Side-chain replacements in a nanobody directed at a ubiquitin Mut7-C domain-containing protein

The target was a ubiquitin Mut7-C domain-containing protein from Desulfovibrionaceae, possibly a single domain of it, with this sequence: MSSVIHLRAFMDLADTFRKKNWSNPKEVEVQGEITGLELLALLGLPEEMVEVIFVNGKAFTPPLAVLTGGDRVALAPPGVPGPYRVLLGFKKMEG

The binder was a nanobody (VHH) that started from this sequence: EVQLVESGGGVVQPGGSLRLSCAASGFTFSDYQMSWVRQAPGKGPEWVSSILNGGGAKLYADSVKGRFTISRDNSKNTLYLQMNSLRPEDTALYYCARDSEGGFFDAYDVSSQGTLVTVSS

Structure prediction before any mutation:
């Protein structure tokens, strides 16, 4: 039996979902695990449009994200505010 | 040469069911994400559903979710679309498509034949 992830899009990506006539959140049927890159391919989104994938509140880059049924997933474009950029290594923390 | 051949269309009453098949050849089927696209008379193409190359995730247009099921059998190089609870607005020519780099509708390899589904009372 497959299950679903609940996929949200933020900022400019929310407009992309609207233009595709997709609900936000949108359910994606998943069996087992898929990667963040596989999710983007399924959605038809180029990698450069999505900088961060949040999985149950934790931030990952798309190659490192792993998704399974029941996950709450959010997509964020480039330009996400500072804390997530530092956590993911896009911006060095001042120290 | 990539070839995609659809079958399984026909005439059905509202509420009925059909199962479409798409036989693929000329490429390594299991390496590609696949999609169904439909075109109603006098309208532009509409994406229906997509499935990852291994079958691990599926996506549906909101208009068909809960009624249509995409699946694939990589050992038979075949893509399927099970259509239940059919409605008159599902009437269209249905094409299978191999997704190209970066997404559906951007650069699909679409069969020129398609299979016609007519839903009418």
């Amino acid at each position: 039996m497959s299950s679903v992830i609940h996929l949200r899009a933020f900022m400019d990506l929310a407009d992309t979902f609207r233009k595709k006539n997709w609900s936000n959140p949108k359910e994606v049927e998943v069996q087992g695990e898929i990667t963040g890159l596989e999710l983007l391919a399924l959605l038809g989104l180029p990698e450069e449009m999505v900088e961060v994938i949040f999985v149950n509140g934790k931030a990952f880059t798309p190659p490192l994200a792993v998704l399974t049924g029941g996950d709450r997933v959010a997509l964020a474009p480039p330009g996400v505010p500072g804390p997530y950029r530092v956590l993911l290594g896009f911006k060095k923390m001042e120290g | 040469e990539v070839q995609l051949v659809e079958s399984g269309g026909g005439v059905v009453q509202p509420g009925g069911s059909l199962r479409l098949s798409c036989a693929a050849s000329g490429f390594t089927f299991s390496d590609y994400q696949m999609s169904w696209v439909r075109q109603a008379p006098g309208k532009g193409p509409e994406w229906v559903s997509s499935i990852l190359n291994g079958g691990g995730a599926k996506l549906y247009a909101d208009s068909v979710k809960g009624r249509f099921t995409i699946s694939r059998d990589n050992s038979k190089n075949t893509l399927y679309l099970q259509m239940n609870s059919l409605r008159p607005e599902d009437t269209a020519l249905y094409y299978c498509a191999r997704d190209s780099e970066g997404g559906f509708f951007d650069a699909y390899d679409v069969s020129s034949q398609g299979t016609l589904v007519t839903v009418s009372s």

The site on the target combined a strand running from Lys26 to Val30, a helix bearing Glu38, Ala41, Leu42 and Leu43, and loops carrying Trp22, Gln31, Ile34 and Pro46. Residues are numbered sequentially along each chain, not by an antibody scheme. All structures and outcomes were computed predictions, and none was verified by experiment. Every replacement was made in the binder, and each mutant was compared with the parent sequence, meaning the best design up to that point.

(1) G56L added a side chain at binder Gly56, which had met the target only through a main-chain hydrogen bond with Gln31. Predicted affinity rose sharply, and the mutant became the parent sequence. Leu56 kept the hydrogen bond and also lay against Gln31. The leucine probably added buried surface beside an existing backbone pairing, and may have steadied a loop that glycine left flexible.

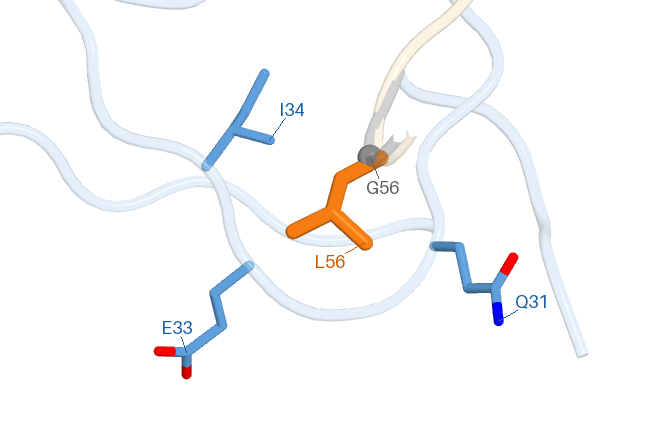
G56L is shown with the old residue in gray, the new side chain in orange and target Gln31, Glu33 and Ile34 in blue. These views use one predicted model apiece and draw its polar contacts as dashes; only those that persist from model to model count as bonds in the text.

(2) L56N and L59Y were made together. Leu56 had contacted target Gln31, while Leu59 sat among target Trp22, Lys26, Val28, Leu42 and Leu43. Computed binding went down steeply, and the parent sequence was kept. The mutant could not be placed reliably on the target. Tyrosine may have been too large and polar for the mostly hydrophobic pocket around position 59, although its effect was not separated from that of Asn56.

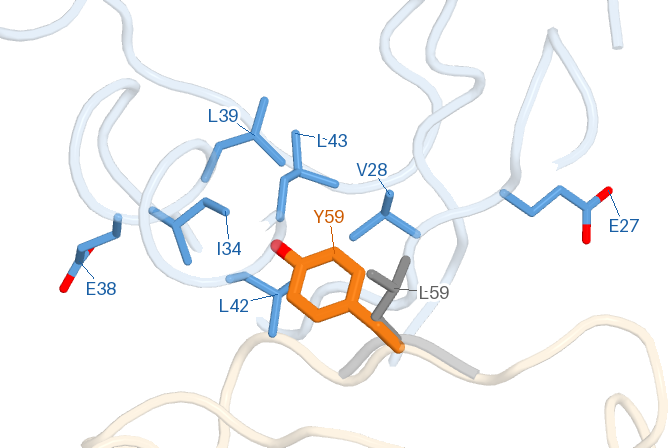
L59Y is overlaid on the parent's pose, near target Glu27, Val28, Ile34, Glu38, Leu39, Leu42 and Leu43.

(3) D106T removed the charge of binder Asp106, which had formed a salt bridge with target Lys20. The replacement was expected to make little difference and was not retained. Thr106 only grazed Lys20. The ion pair apparently contributed little, as is common when charged groups can be solvated by water instead.

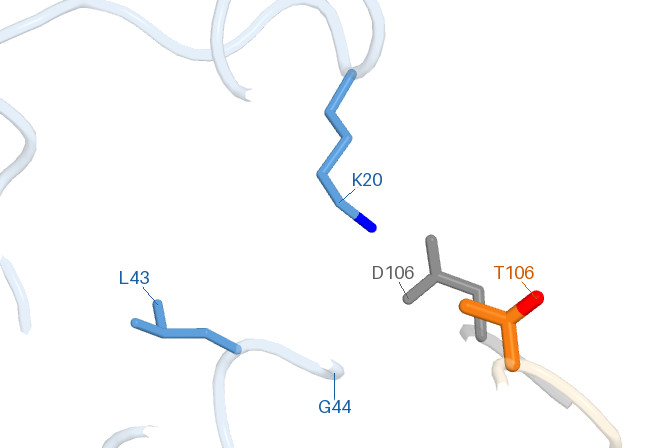
D106T is shown with target Lys20, Leu43 and Gly44.

(4) L52D was paired with G103I. Leu52 had rested on Glu38 and Leu42 of the target helix, and Gly103 had made marginal contact with target Gly44. The pair was expected to hurt badly and was dropped. No dependable model of the complex emerged. Aspartate would have traded a hydrophobic contact for a negative charge beside Glu38, and isoleucine might have crowded the target loop; either could account for the loss.

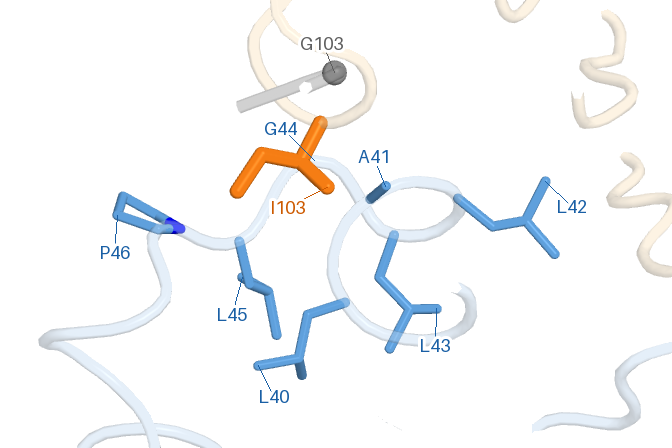
G103I is superimposed on the parent's pose, beside the target segment from Leu40 to Pro46.

(5) A57V enlarged binder Ala57, whose methyl group lay against target Ile34. Predicted affinity fell steeply, so alanine stayed. The binding geometry of the mutant was uncertain. Since valine adds only two methyl groups, the result suggested a tight space with little room for a side chain that branches next to the backbone.

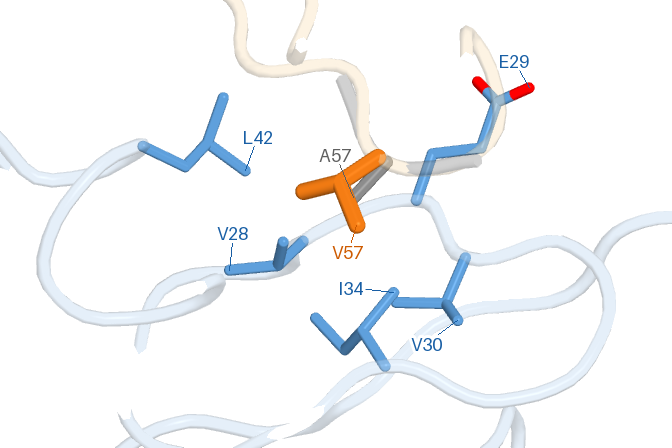
A57V is laid onto the parent's pose, with target Val28, Glu29, Val30, Ile34 and Leu42.

(6) N53K and F104Y changed Asn53, which had no persistent target contact, and Phe104, which leaned on target Pro46. Computed binding went up, and both replacements entered the parent sequence. Lys53 likewise formed no lasting contact, and Tyr104 preserved the packing of an aromatic ring against proline. The contacts did not explain the gain or show which replacement produced it.

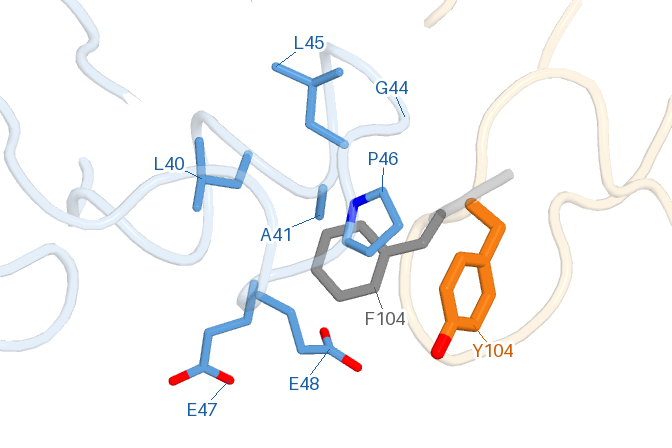
F104Y is shown with target Leu40, Ala41 and the segment from Gly44 to Glu48.

(7) L56Q and G103Y altered the leucine lying against target Gln31 and a glycine that now brushed target Leu45 and Pro46. Predicted affinity was essentially unchanged, and neither was carried forward. Gln56 retained the backbone bond to Gln31, packed against target Ile34 and hydrogen-bonded to target Glu38, while Tyr103 rested on Pro46. A long polar side chain thus seemed able to stand in for leucine, unless the two replacements had offsetting effects.

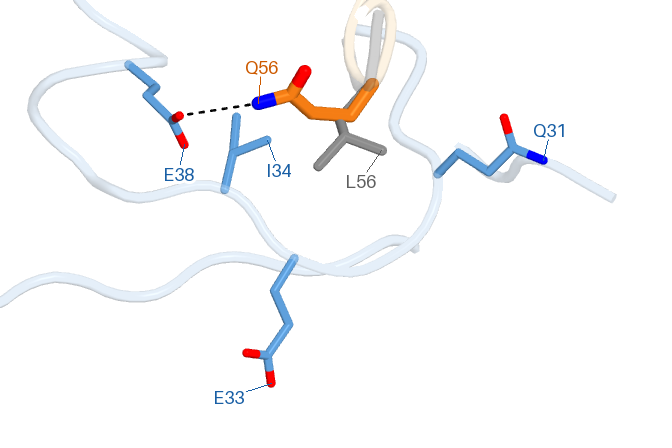
L56Q is shown with target Gln31, Glu33, Ile34 and Glu38.

(8) A57W and K58M changed adjacent binder residues. Ala57 had touched target Ile34, and Lys58 had run alongside target Glu29, joined to it by a main-chain hydrogen bond. Computed binding went far down, and the parent sequence stood. The complex could not be modelled with confidence. Given the result with valine, tryptophan at position 57 was the likelier cause, perhaps by forcing the paired backbones apart, but Met58 was not tested alone.

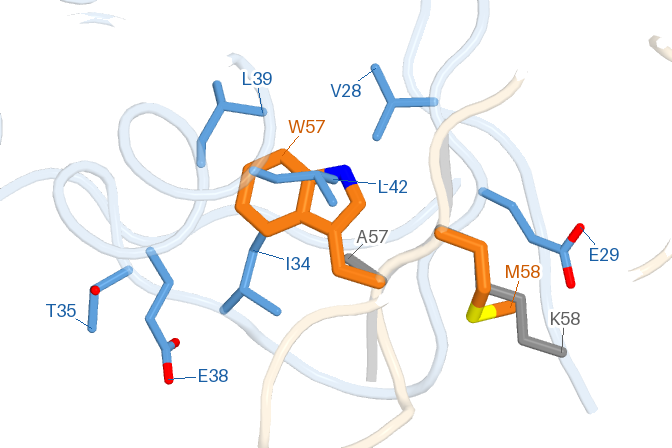
A57W and K58M are overlaid on the parent's pose, near target Val28, Glu29, Ile34, Thr35, Glu38, Leu39 and Leu42.

(9) G54N and G102S replaced two binder glycines, neither in steady contact with the target. This combination was expected to help, and it became the parent sequence. Asn54 formed a hydrogen bond to target Glu38, Ser102 found no stable partner, and binder Phe105 gained contact with target Trp22. An amide is a suitable donor for a carboxylate, which made Asn54 a plausible contributor, though serine may also have helped by reshaping the loop that carries Phe105.

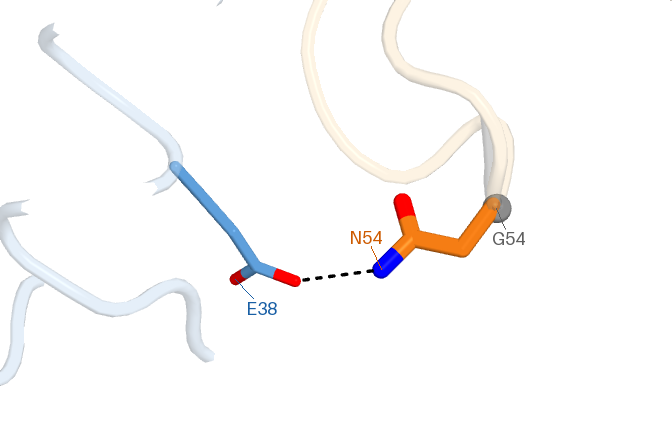
G54N is shown with target Glu38.

(10) F29V and K53R involved binder Phe29 and Lys53, neither of which consistently touched the target. Computed binding stayed about level, and the mutant was set aside. Val29 and Arg53 also remained out of regular contact. Elsewhere, binder Gln33, Leu59 and Asp62 added contacts with target Leu42, Val28 and Ser23, respectively, while Lys58 lost a salt bridge to target Glu29 and Gly103 lost a backbone bond to target Leu45. These shifts may have roughly cancelled.

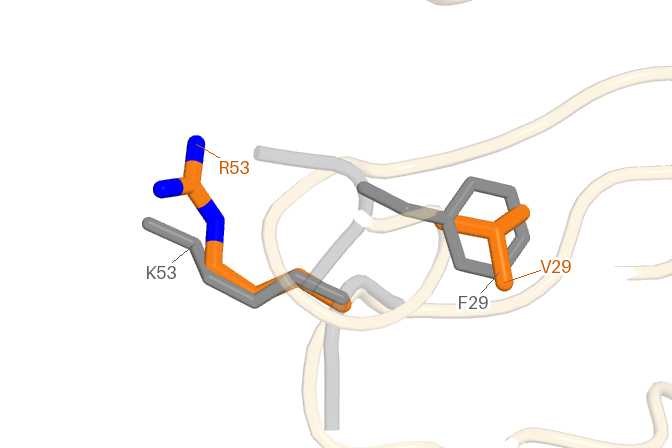
F29V and K53R are shown, with no target residue near enough to be drawn.

(11) A57I placed isoleucine where the alanine had met target Ile34. A large fall in predicted affinity followed, and Ala57 was retained. Ile57 reached target Val28, Val30, Ile34, Leu39 and Leu42, and binder Gln33 and Leu59 gained some packing. However, Leu52 parted from target Leu42, and both the Lys58 salt bridge and the Gly103 backbone bond disappeared. The larger side chain probably acted as a wedge between the target's strand and helix, touching more residues while fitting less well.

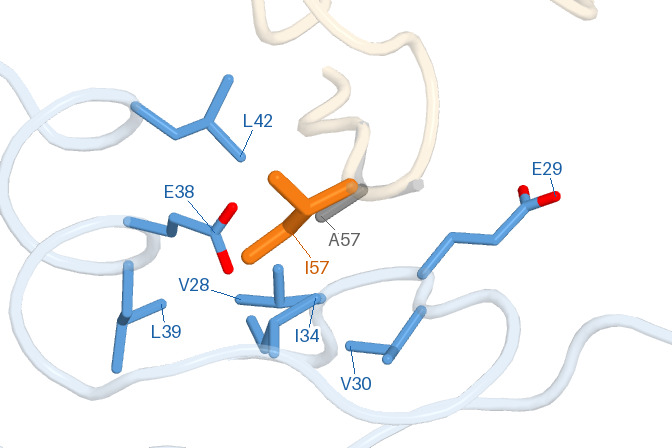
A57I is shown with target Val28, Glu29, Val30, Ile34, Glu38, Leu39 and Leu42.

(12) L56T substituted a shorter, β-branched residue for the leucine that lay on target Gln31. It was expected to hurt, and the parent sequence was unchanged. Thr56 held the backbone bond but no longer packed against Gln31, and binder Asn54 lost its bond to target Glu38. This single replacement supported the inference that side-chain reach mattered at position 56, beyond the backbone pairing.

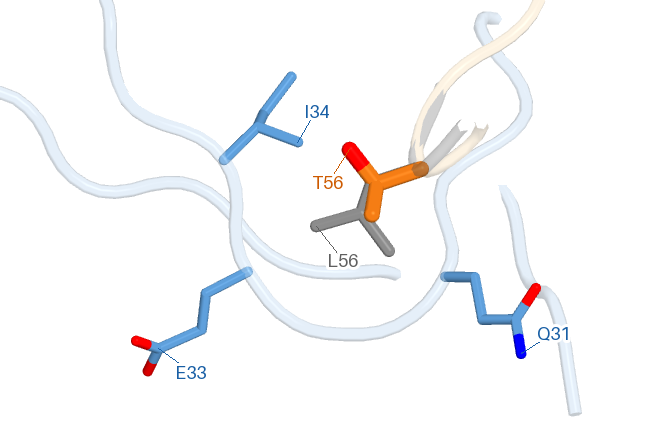
L56T is shown with target Gln31, Glu33 and Ile34.

(13) Q33E and N54G removed two binder amides. Gln33 had hydrogen-bonded to the backbone of target Ala41 and Leu42, and Asn54 to target Glu38. Computed binding went down markedly, and both replacements were discarded. Glu33 scarcely reached Ala41, Gly54 made no lasting contact, and binder Leu52 and Gly103 lost their links to target Leu42 and Leu45, respectively. A charged glutamate cannot donate hydrogen bonds to the carbonyls near the end of a helix, which probably compounded the loss of Asn54.

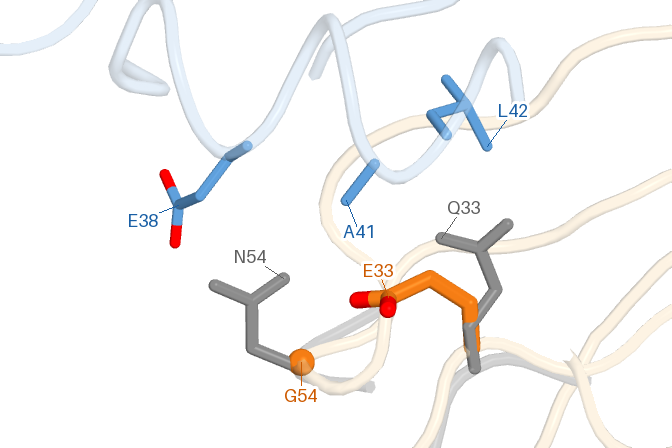
Q33E and N54G are shown with target Glu38, Ala41 and Leu42.

(14) L56N was combined with G103F. Leu56 had packed against target Gln31, and Gly103 had shared a main-chain hydrogen bond with target Leu45. Predicted affinity fell, and the mutant was not adopted. Asn56 bonded to the backbones of target Gln31 and Glu33 but lacked the packing, while Phe103 exchanged the Leu45 bond for contact with target Pro46. Binder Leu59 and Asp62 gained contacts, but Asn54 released target Glu38, and Phe105 lost its packing with target Trp22 and its backbone bond to target Gly44. The new contacts apparently did not make up for disturbances in both binder loops.

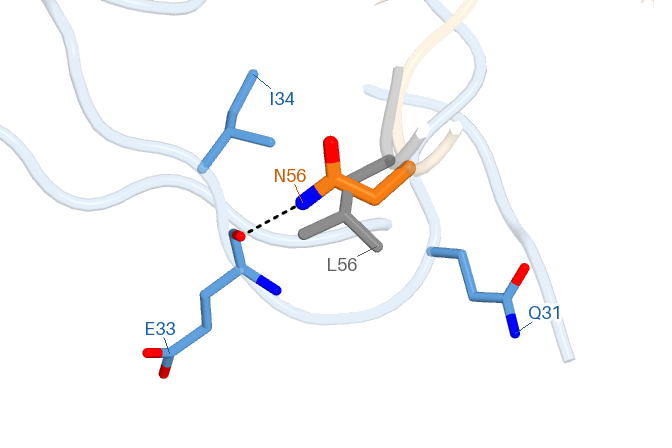
L56N is shown with target Gln31, Glu33 and Ile34.

(15) Q33F and F105W introduced larger side chains at two positions. Gln33 had bonded to the backbone of target Ala41 and Leu42, and Phe105 had nestled against target Lys20, Trp22 and Gly44. Together they were expected to hurt severely, and neither was kept. Phe33 touched Ala41 without the hydrogen bonds. Trp105 still met Lys20 and Gly44 but lost Trp22 and the backbone bond to Gly44. Binder Asn54 and Tyr104 also disengaged from target Glu38 and Pro46. Both the missing donor and the added bulk may have contributed.

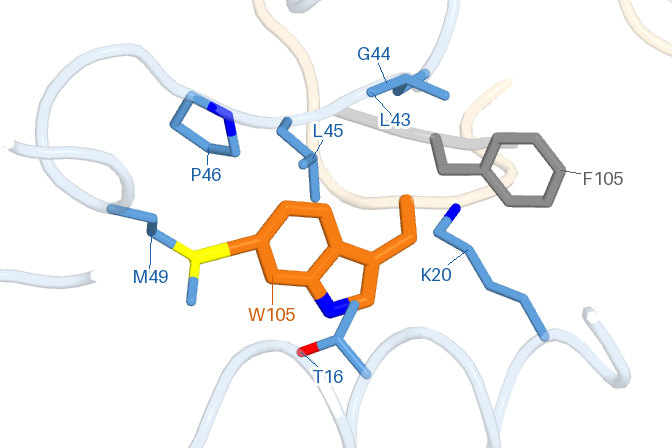
F105W is shown with target Thr16, Lys20, Leu43, Gly44, Leu45, Pro46 and Met49.

(16) L59W and Y104T changed the leucine seated among target Trp22, Lys26, Leu42 and Leu43 and the tyrosine resting on target Pro46. Predicted affinity fell far below that of the parent sequence, which was retained. No trustworthy arrangement of the two chains was obtained. Tryptophan probably overfilled the pocket, and threonine offered proline no ring to lie against, but the two effects could not be separated.

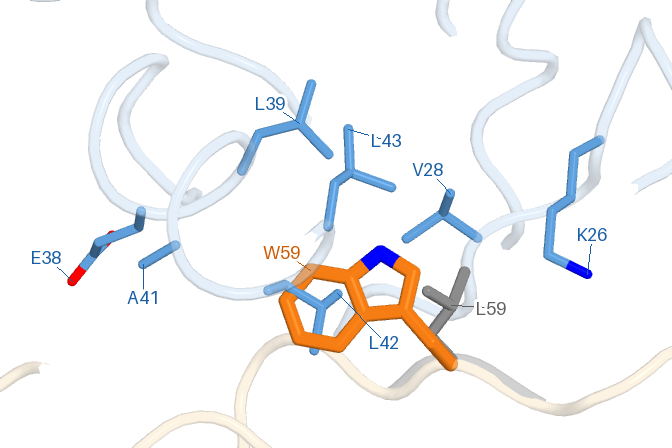
L59W is superimposed on the parent's pose, with target Lys26, Val28, Glu38, Leu39, Ala41, Leu42 and Leu43.

The best design overall was mutant 9, which carried N53K, G54N, G56L, G102S and F104Y and had far higher predicted affinity than the starting nanobody. Its sequence was: EVQLVESGGGVVQPGGSLRLSCAASGFTFSDYQMSWVRQAPGKGPEWVSSILKNGLAKLYADSVKGRFTISRDNSKNTLYLQMNSLRPEDTALYYCARDSESGYFDAYDVSSQGTLVTVSS

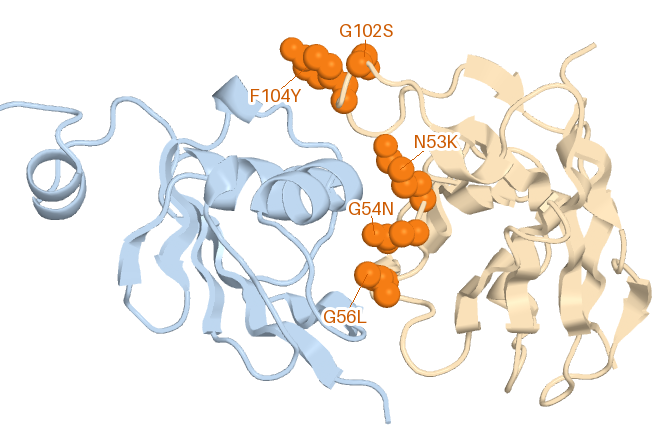
The whole final complex is shown with the target in pale blue, the binder in pale orange and the side chains that differ from the start as orange spheres.

The predictions favored a binder whose residues 56 to 60 lay closely along the target strand, with main-chain hydrogen bonds from Leu56, Lys58 and Tyr60 to target Gln31, Glu29 and Lys26. Position 56 did best with a side chain long enough to pack, namely leucine or possibly glutamine. Position 57 called for a small residue, as every mutant that enlarged the alanine fared much worse. Leucine suited the hydrophobic pocket at position 59, where aromatic residues did poorly, although only in double mutants. Binder Lys58, Asp62 and Lys65 complemented the charges of target Glu29, Lys26 and Glu27.

Against the target helix, the predictions favored hydrogen-bond donors at binder positions 33 and 54 and a hydrophobic leucine at 52. Along the following target loop, the preferred arrangement had backbone bonds from Gly103 and Phe105, an aromatic ring at 104 on target Pro46, and Phe105 reaching target Trp22. Positions 29, 53 and 106 tolerated the replacements tried. The models argued most clearly against bulk at 57 and short side chains at 56 and, on the evidence of double mutants, against acidic residues at 33 or 52, an aromatic ring at 33 or 59, and tryptophan at 105.